Interviewer: The target is a DUF5063 domain-containing protein from Sphingomonadales: MNKWLLPGDKAWWRNGLNWVDSRHCANRNDARNLPMAHPTTASMVSAINAYLAFLKEEPESEIQRLANLCEALDCLVVEYHPVPDIEPDTVVASPSVPYEPLAARASASFPELGLYAVVDPIQGMDQEVMLGDAIDDLADIALDLSSVLLLVENGAVNGAMWEFRFGYQTHWGAHLHQLRGYLHSVMY

The starting minibinder is: MILNKEQLRLLARIVEEADETGGEPTYRSDDGRYAYAVLLLARRVRTDPRIREQFYELLELLER

Designer: Nothing here is measured, so every structure and every effect on binding is a computed prediction.

Interviewer: What does the binder swap Y36A do in the first round?

Designer: It ranks higher and becomes the incumbent, the design to beat. With Tyr36 in its second helix, the binder cannot be placed reliably on the target, whereas Ala36 settles against the target's Glu100. The bulky ring may have kept the helix from approaching.

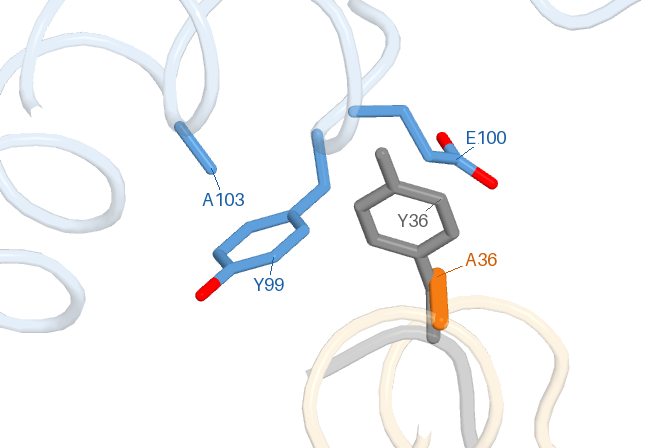
Y36A near target Tyr99, Glu100 and Ala103, with the old side chain gray, the new one orange and target residues blue. Each close-up shows one of several predicted models, with close polar atoms joined by dashes; some don't hold up in repeat predictions, and the text doesn't count them.

Interviewer: With Ala36 in place, what about N4S?

Designer: That ranks lower, so Asn4 stays. In the binder's opening loop, either side chain only grazes the target's Met130. The variant even adds contacts with target Glu128 and Tyr99 elsewhere, so the contacts don't explain the drop.

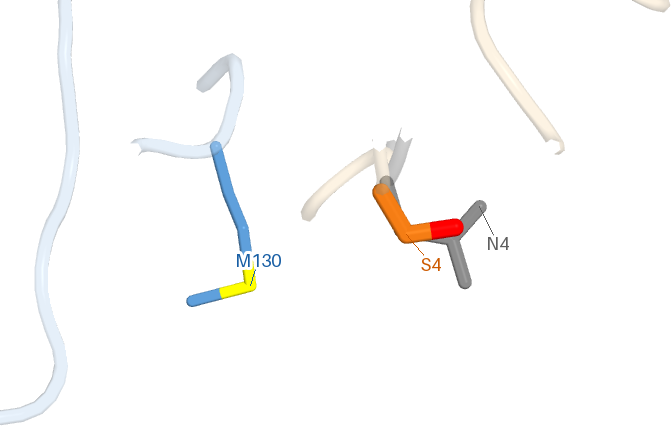
N4S beside target Met130.

Interviewer: And Q54L, in the third helix?

Designer: It ranks far lower and is dropped. The binder's Gln54 rests against target Leu115 and hydrogen-bonds to its backbone, while the leucine variant has no dependable placement. Leucine's side chain cannot make that bond, which suggests the amide helps position this helix.

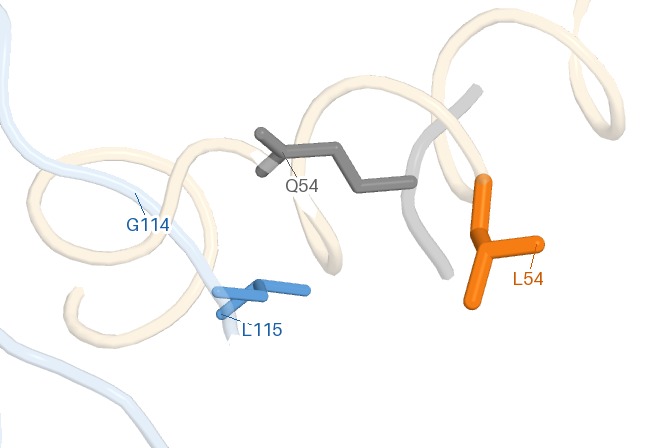
Q54L laid onto the earlier design's pose, with target Gly114 and Leu115.

Interviewer: How does L8M fare in the first helix?

Designer: It ranks far higher, giving a new incumbent. Both leucine and methionine touch the target's Leu131, but now the binder's Phe55 reaches it too. Methionine is unbranched and flexible, and may let these hydrophobic side chains fit together more closely.

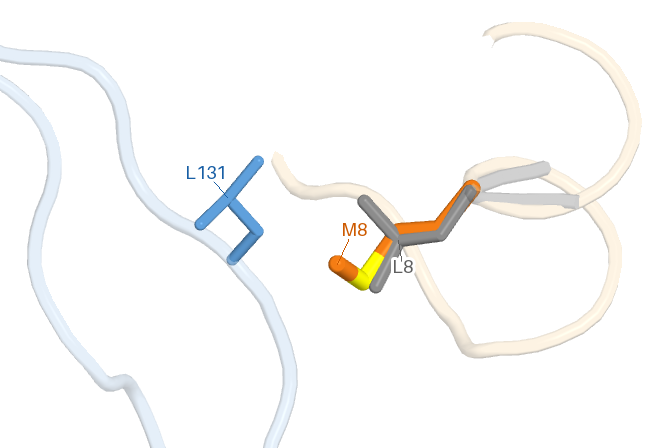
L8M beside target Leu131.

Interviewer: What happens with R33F, in the second helix?

Designer: The design ranks far lower, and Arg33 stays. The arginine lies against target Tyr99 and forms a salt bridge with target Asp140. With phenylalanine, the binder's placement becomes uncertain. An uncharged ring probably cannot replace a positive group at this acidic patch.

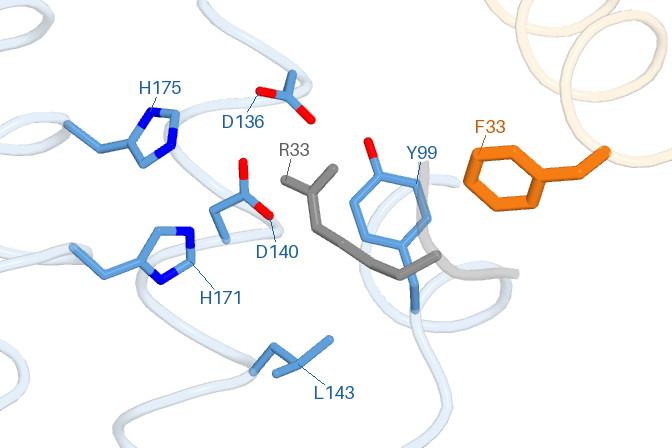
R33F laid onto the earlier design's pose, with target residues including Tyr99, Asp140 and Leu143.

Interviewer: What about L40N, further along that helix?

Designer: This one ranks higher and joins Ala36 and Met8 in the incumbent. Leu40 touches the target's Tyr99 and Glu100; asparagine keeps the tyrosine contact and hydrogen-bonds to the glutamate. An amide plausibly suits that charged neighbour better. Elsewhere, binder Arg33 leaves Tyr99 and bonds to the backbone of target Asp140, while binder Arg50 bonds to the backbone of target Leu113, so the benefit may be spread out.

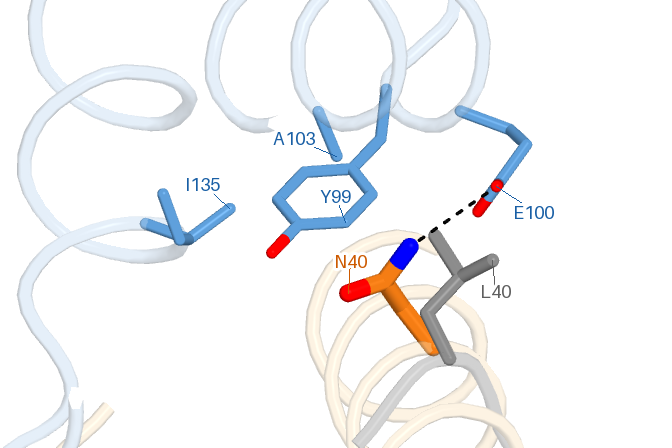
L40N among target Tyr99, Glu100, Ala103 and Ile135.

Interviewer: And L41F, next door?

Designer: It ranks far lower, so Leu41 remains. Phenylalanine keeps leucine's contact with target Leu115 and also reaches Leu131 and Asp133. However, binder Arg33 loses its backbone bond to Asp140, and binder Asn40 and Arg43 lose their hydrogen bond and salt bridge to target Glu100. The larger ring seems to gain contacts by displacing the helix.

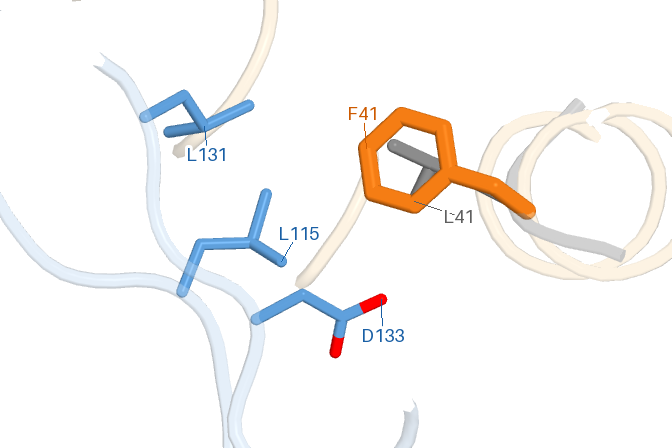
L41F with target Leu115, Leu131 and Asp133.

Interviewer: Where does N40I land?

Designer: Far lower than the incumbent, which keeps Asn40. Asparagine meets target Tyr99 and Glu100, but with isoleucine no trustworthy complex emerges. Lost polarity is unlikely to be the whole reason, since leucine allowed a defined pose. Isoleucine branches right beside the backbone, and that shape may fit poorly.

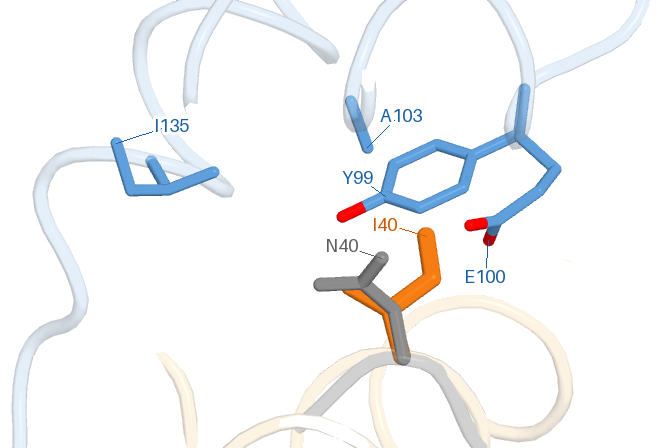
N40I laid onto the earlier design's pose, with target Tyr99, Glu100, Ala103 and Ile135.

Interviewer: What does A37L do, also in the second helix?

Designer: It ranks far lower and is set aside. The binder's Ala37 sits against target Tyr99. Leucine extends to target Asp136 as well, but the hydrogen bonds from binder Arg33 and Asn40 disappear. There is probably little room beyond a methyl group.

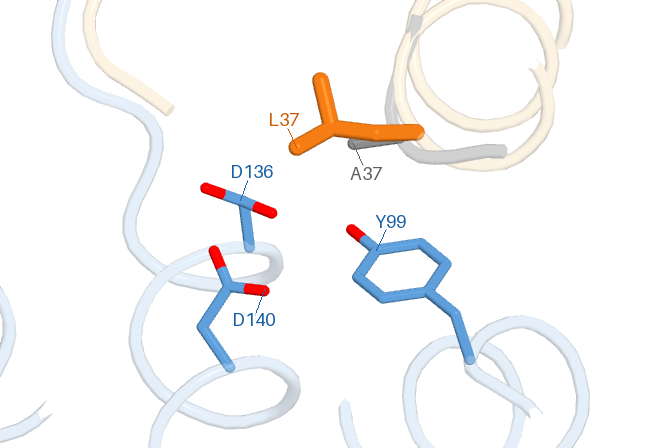
A37L with target Tyr99, Asp136 and Asp140.

Interviewer: And A37D at the same position?

Designer: That also ranks far lower, leaving alanine in place. Aspartate still touches Tyr99, but brings a negative charge close to the target's Asp136 and Asp140. The same hydrogen bonds go, along with Arg33's salt bridge to Asp140. Repulsion likely compounds the problem of size.

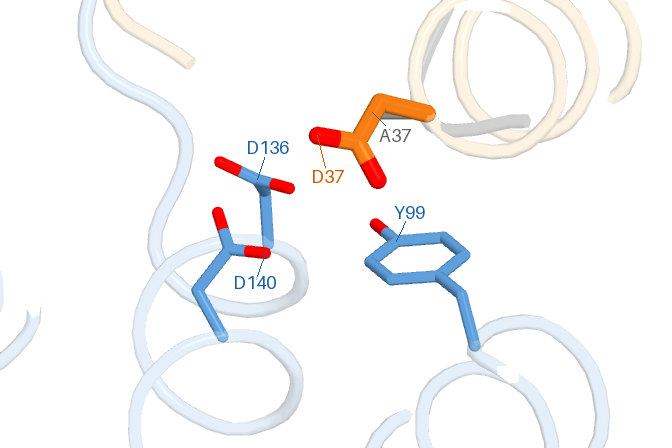
A37D with target Tyr99, Asp136 and Asp140.

Interviewer: How about R43K, later in that helix?

Designer: It ranks about level, and the incumbent keeps Arg43. Arginine forms a salt bridge with target Glu100, whereas lysine finds no lasting partner, and binder Asn40 loses its bond to Glu100 too. Neither link appears essential, so that hydrogen bond alone may not explain the gain from L40N.

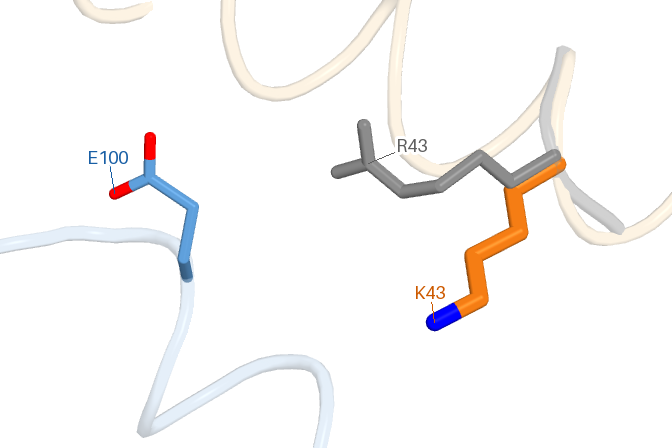
R43K beside target Glu100.

Interviewer: What comes of L41I?

Designer: A lower rank, so it isn't kept. Isoleucine touches the target's Asp133 instead of Leu115, trading a hydrophobic partner for a charged one. Binder Ala36 gains a contact with target Glu100, but the polar links lost with L41F vanish again. As leucine and isoleucine are the same size, shape seems to matter.

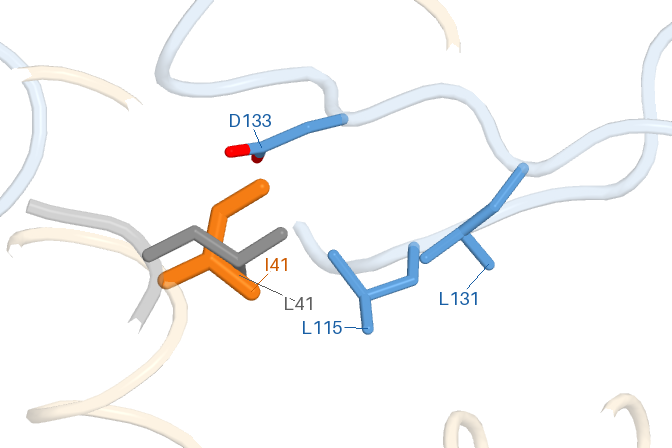
L41I with target Leu115, Leu131 and Asp133.

Interviewer: And I51M, in the third helix?

Designer: Methionine ranks lower, and Ile51 stays. Both side chains lie against the target's Leu115, so the contacts leave the difference unexplained.

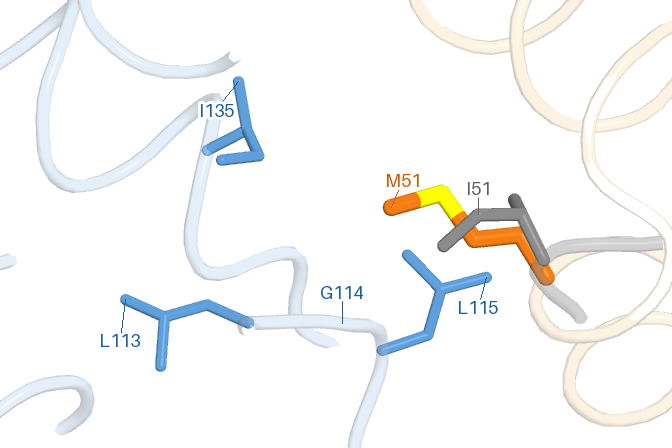
I51M among target Leu113, Gly114, Leu115 and Ile135.

Interviewer: How does the round with L41G go?

Designer: The variant ranks far lower and is discarded. Glycine gives up the contact with target Leu115, and binder Asn40 loses its hydrogen bond. Glycine also tends to loosen helices. Taken with phenylalanine and isoleucine, this suggests the position needs to reach Leu115 without disturbing its surroundings.

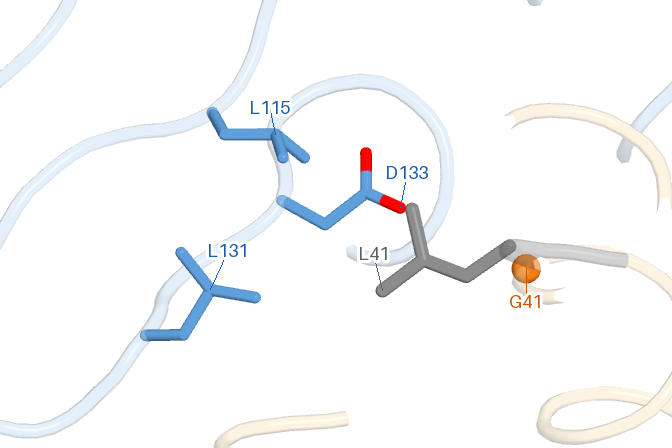
L41G with target Leu115, Leu131 and Asp133.

Interviewer: What about K5H, in the first helix?

Designer: The rank is essentially unchanged, and Lys5 stays. Lysine forms a salt bridge with target Glu128, which histidine merely brushes. That charge pair apparently adds little to predicted binding.

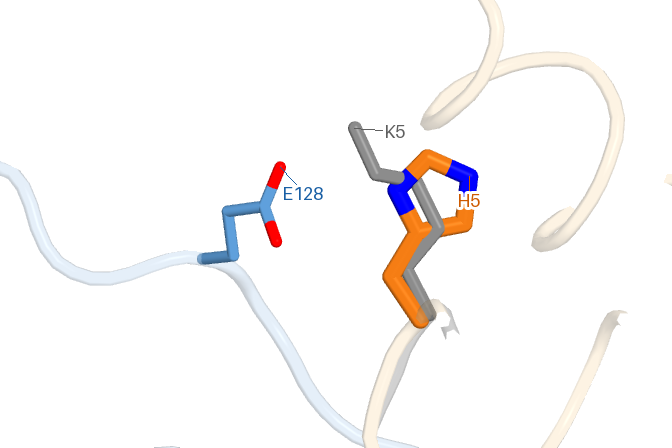
K5H beside target Glu128.

Interviewer: And Q7D, in the same helix?

Designer: It ranks about the same, so the incumbent stands. Neither side chain holds a contact with the target, which may explain the tolerance. Binder Asn40 again loses its bond to target Glu100 at no evident cost.

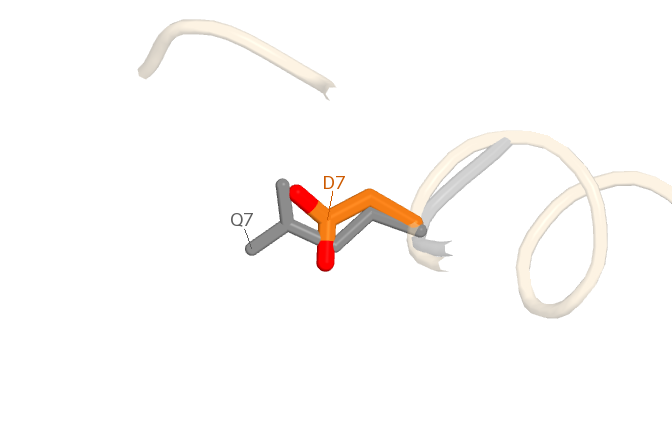
Q7D, with no target residue close enough to be drawn.

Interviewer: What does L3S do in the opening loop?

Designer: It ranks far lower, and Leu3 is retained. Leucine nestles against target Leu131, and their backbones share a hydrogen bond. Serine touches target Met130 instead, while binder Ile2 loses its contacts with target Val118, Met130 and Gln178. Serine could in principle make the same backbone bond, so leucine's side chain probably holds the loop in register.

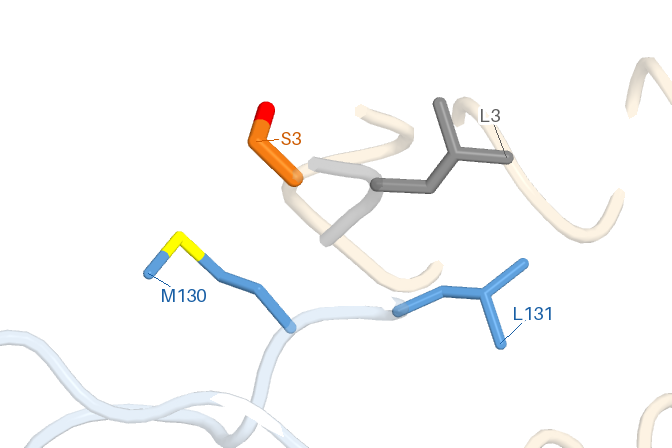
L3S with target Met130 and Leu131.

Interviewer: Which design is best overall?

Designer: The one carrying Y36A, L8M and L40N, which ranks far higher than the start and has a confidently predicted interface: MILNKEQMRLLARIVEEADETGGEPTYRSDDGRYAAAVLNLARRVRTDPRIREQFYELLELLER

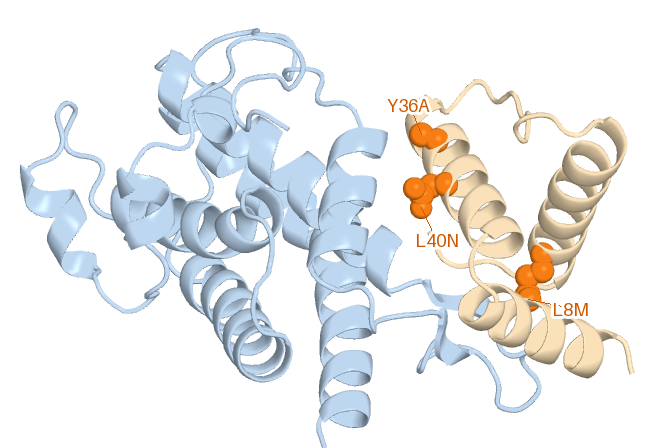
The whole final complex, with the target pale blue, the binder pale orange and side chains that differ from the start as orange spheres.

Interviewer: So what does this target want from a binder?

Designer: The predictions favor well-fitted hydrophobic side chains around two target leucines. Leu131 is met by the binder's Leu3, Met8, Phe55 and Leu58, and Leu115 by its Leu41, Ile51 and Gln54, whose amide also bonds to the target backbone.

They also favor positive charge facing the target's aspartates. Binder Arg33 pairs with Asp140 and Asp144, and binder Arg44 with Asp133, though no swap tests Arg44, Phe55 or Leu58. Over the target's Tyr99 and Glu100, the preferred binder residues are small alanines at 36 and 37 and a polar asparagine at 40. Binder positions 5, 7 and 43 tolerate the swaps tried.

The changes to avoid are bulk at 36 or 37, negative charge at 37, isoleucine at 40, hydrophobic replacements for Arg33 or Gln54, serine at 3 or 4, methionine at 51, and a different size or branching at 41.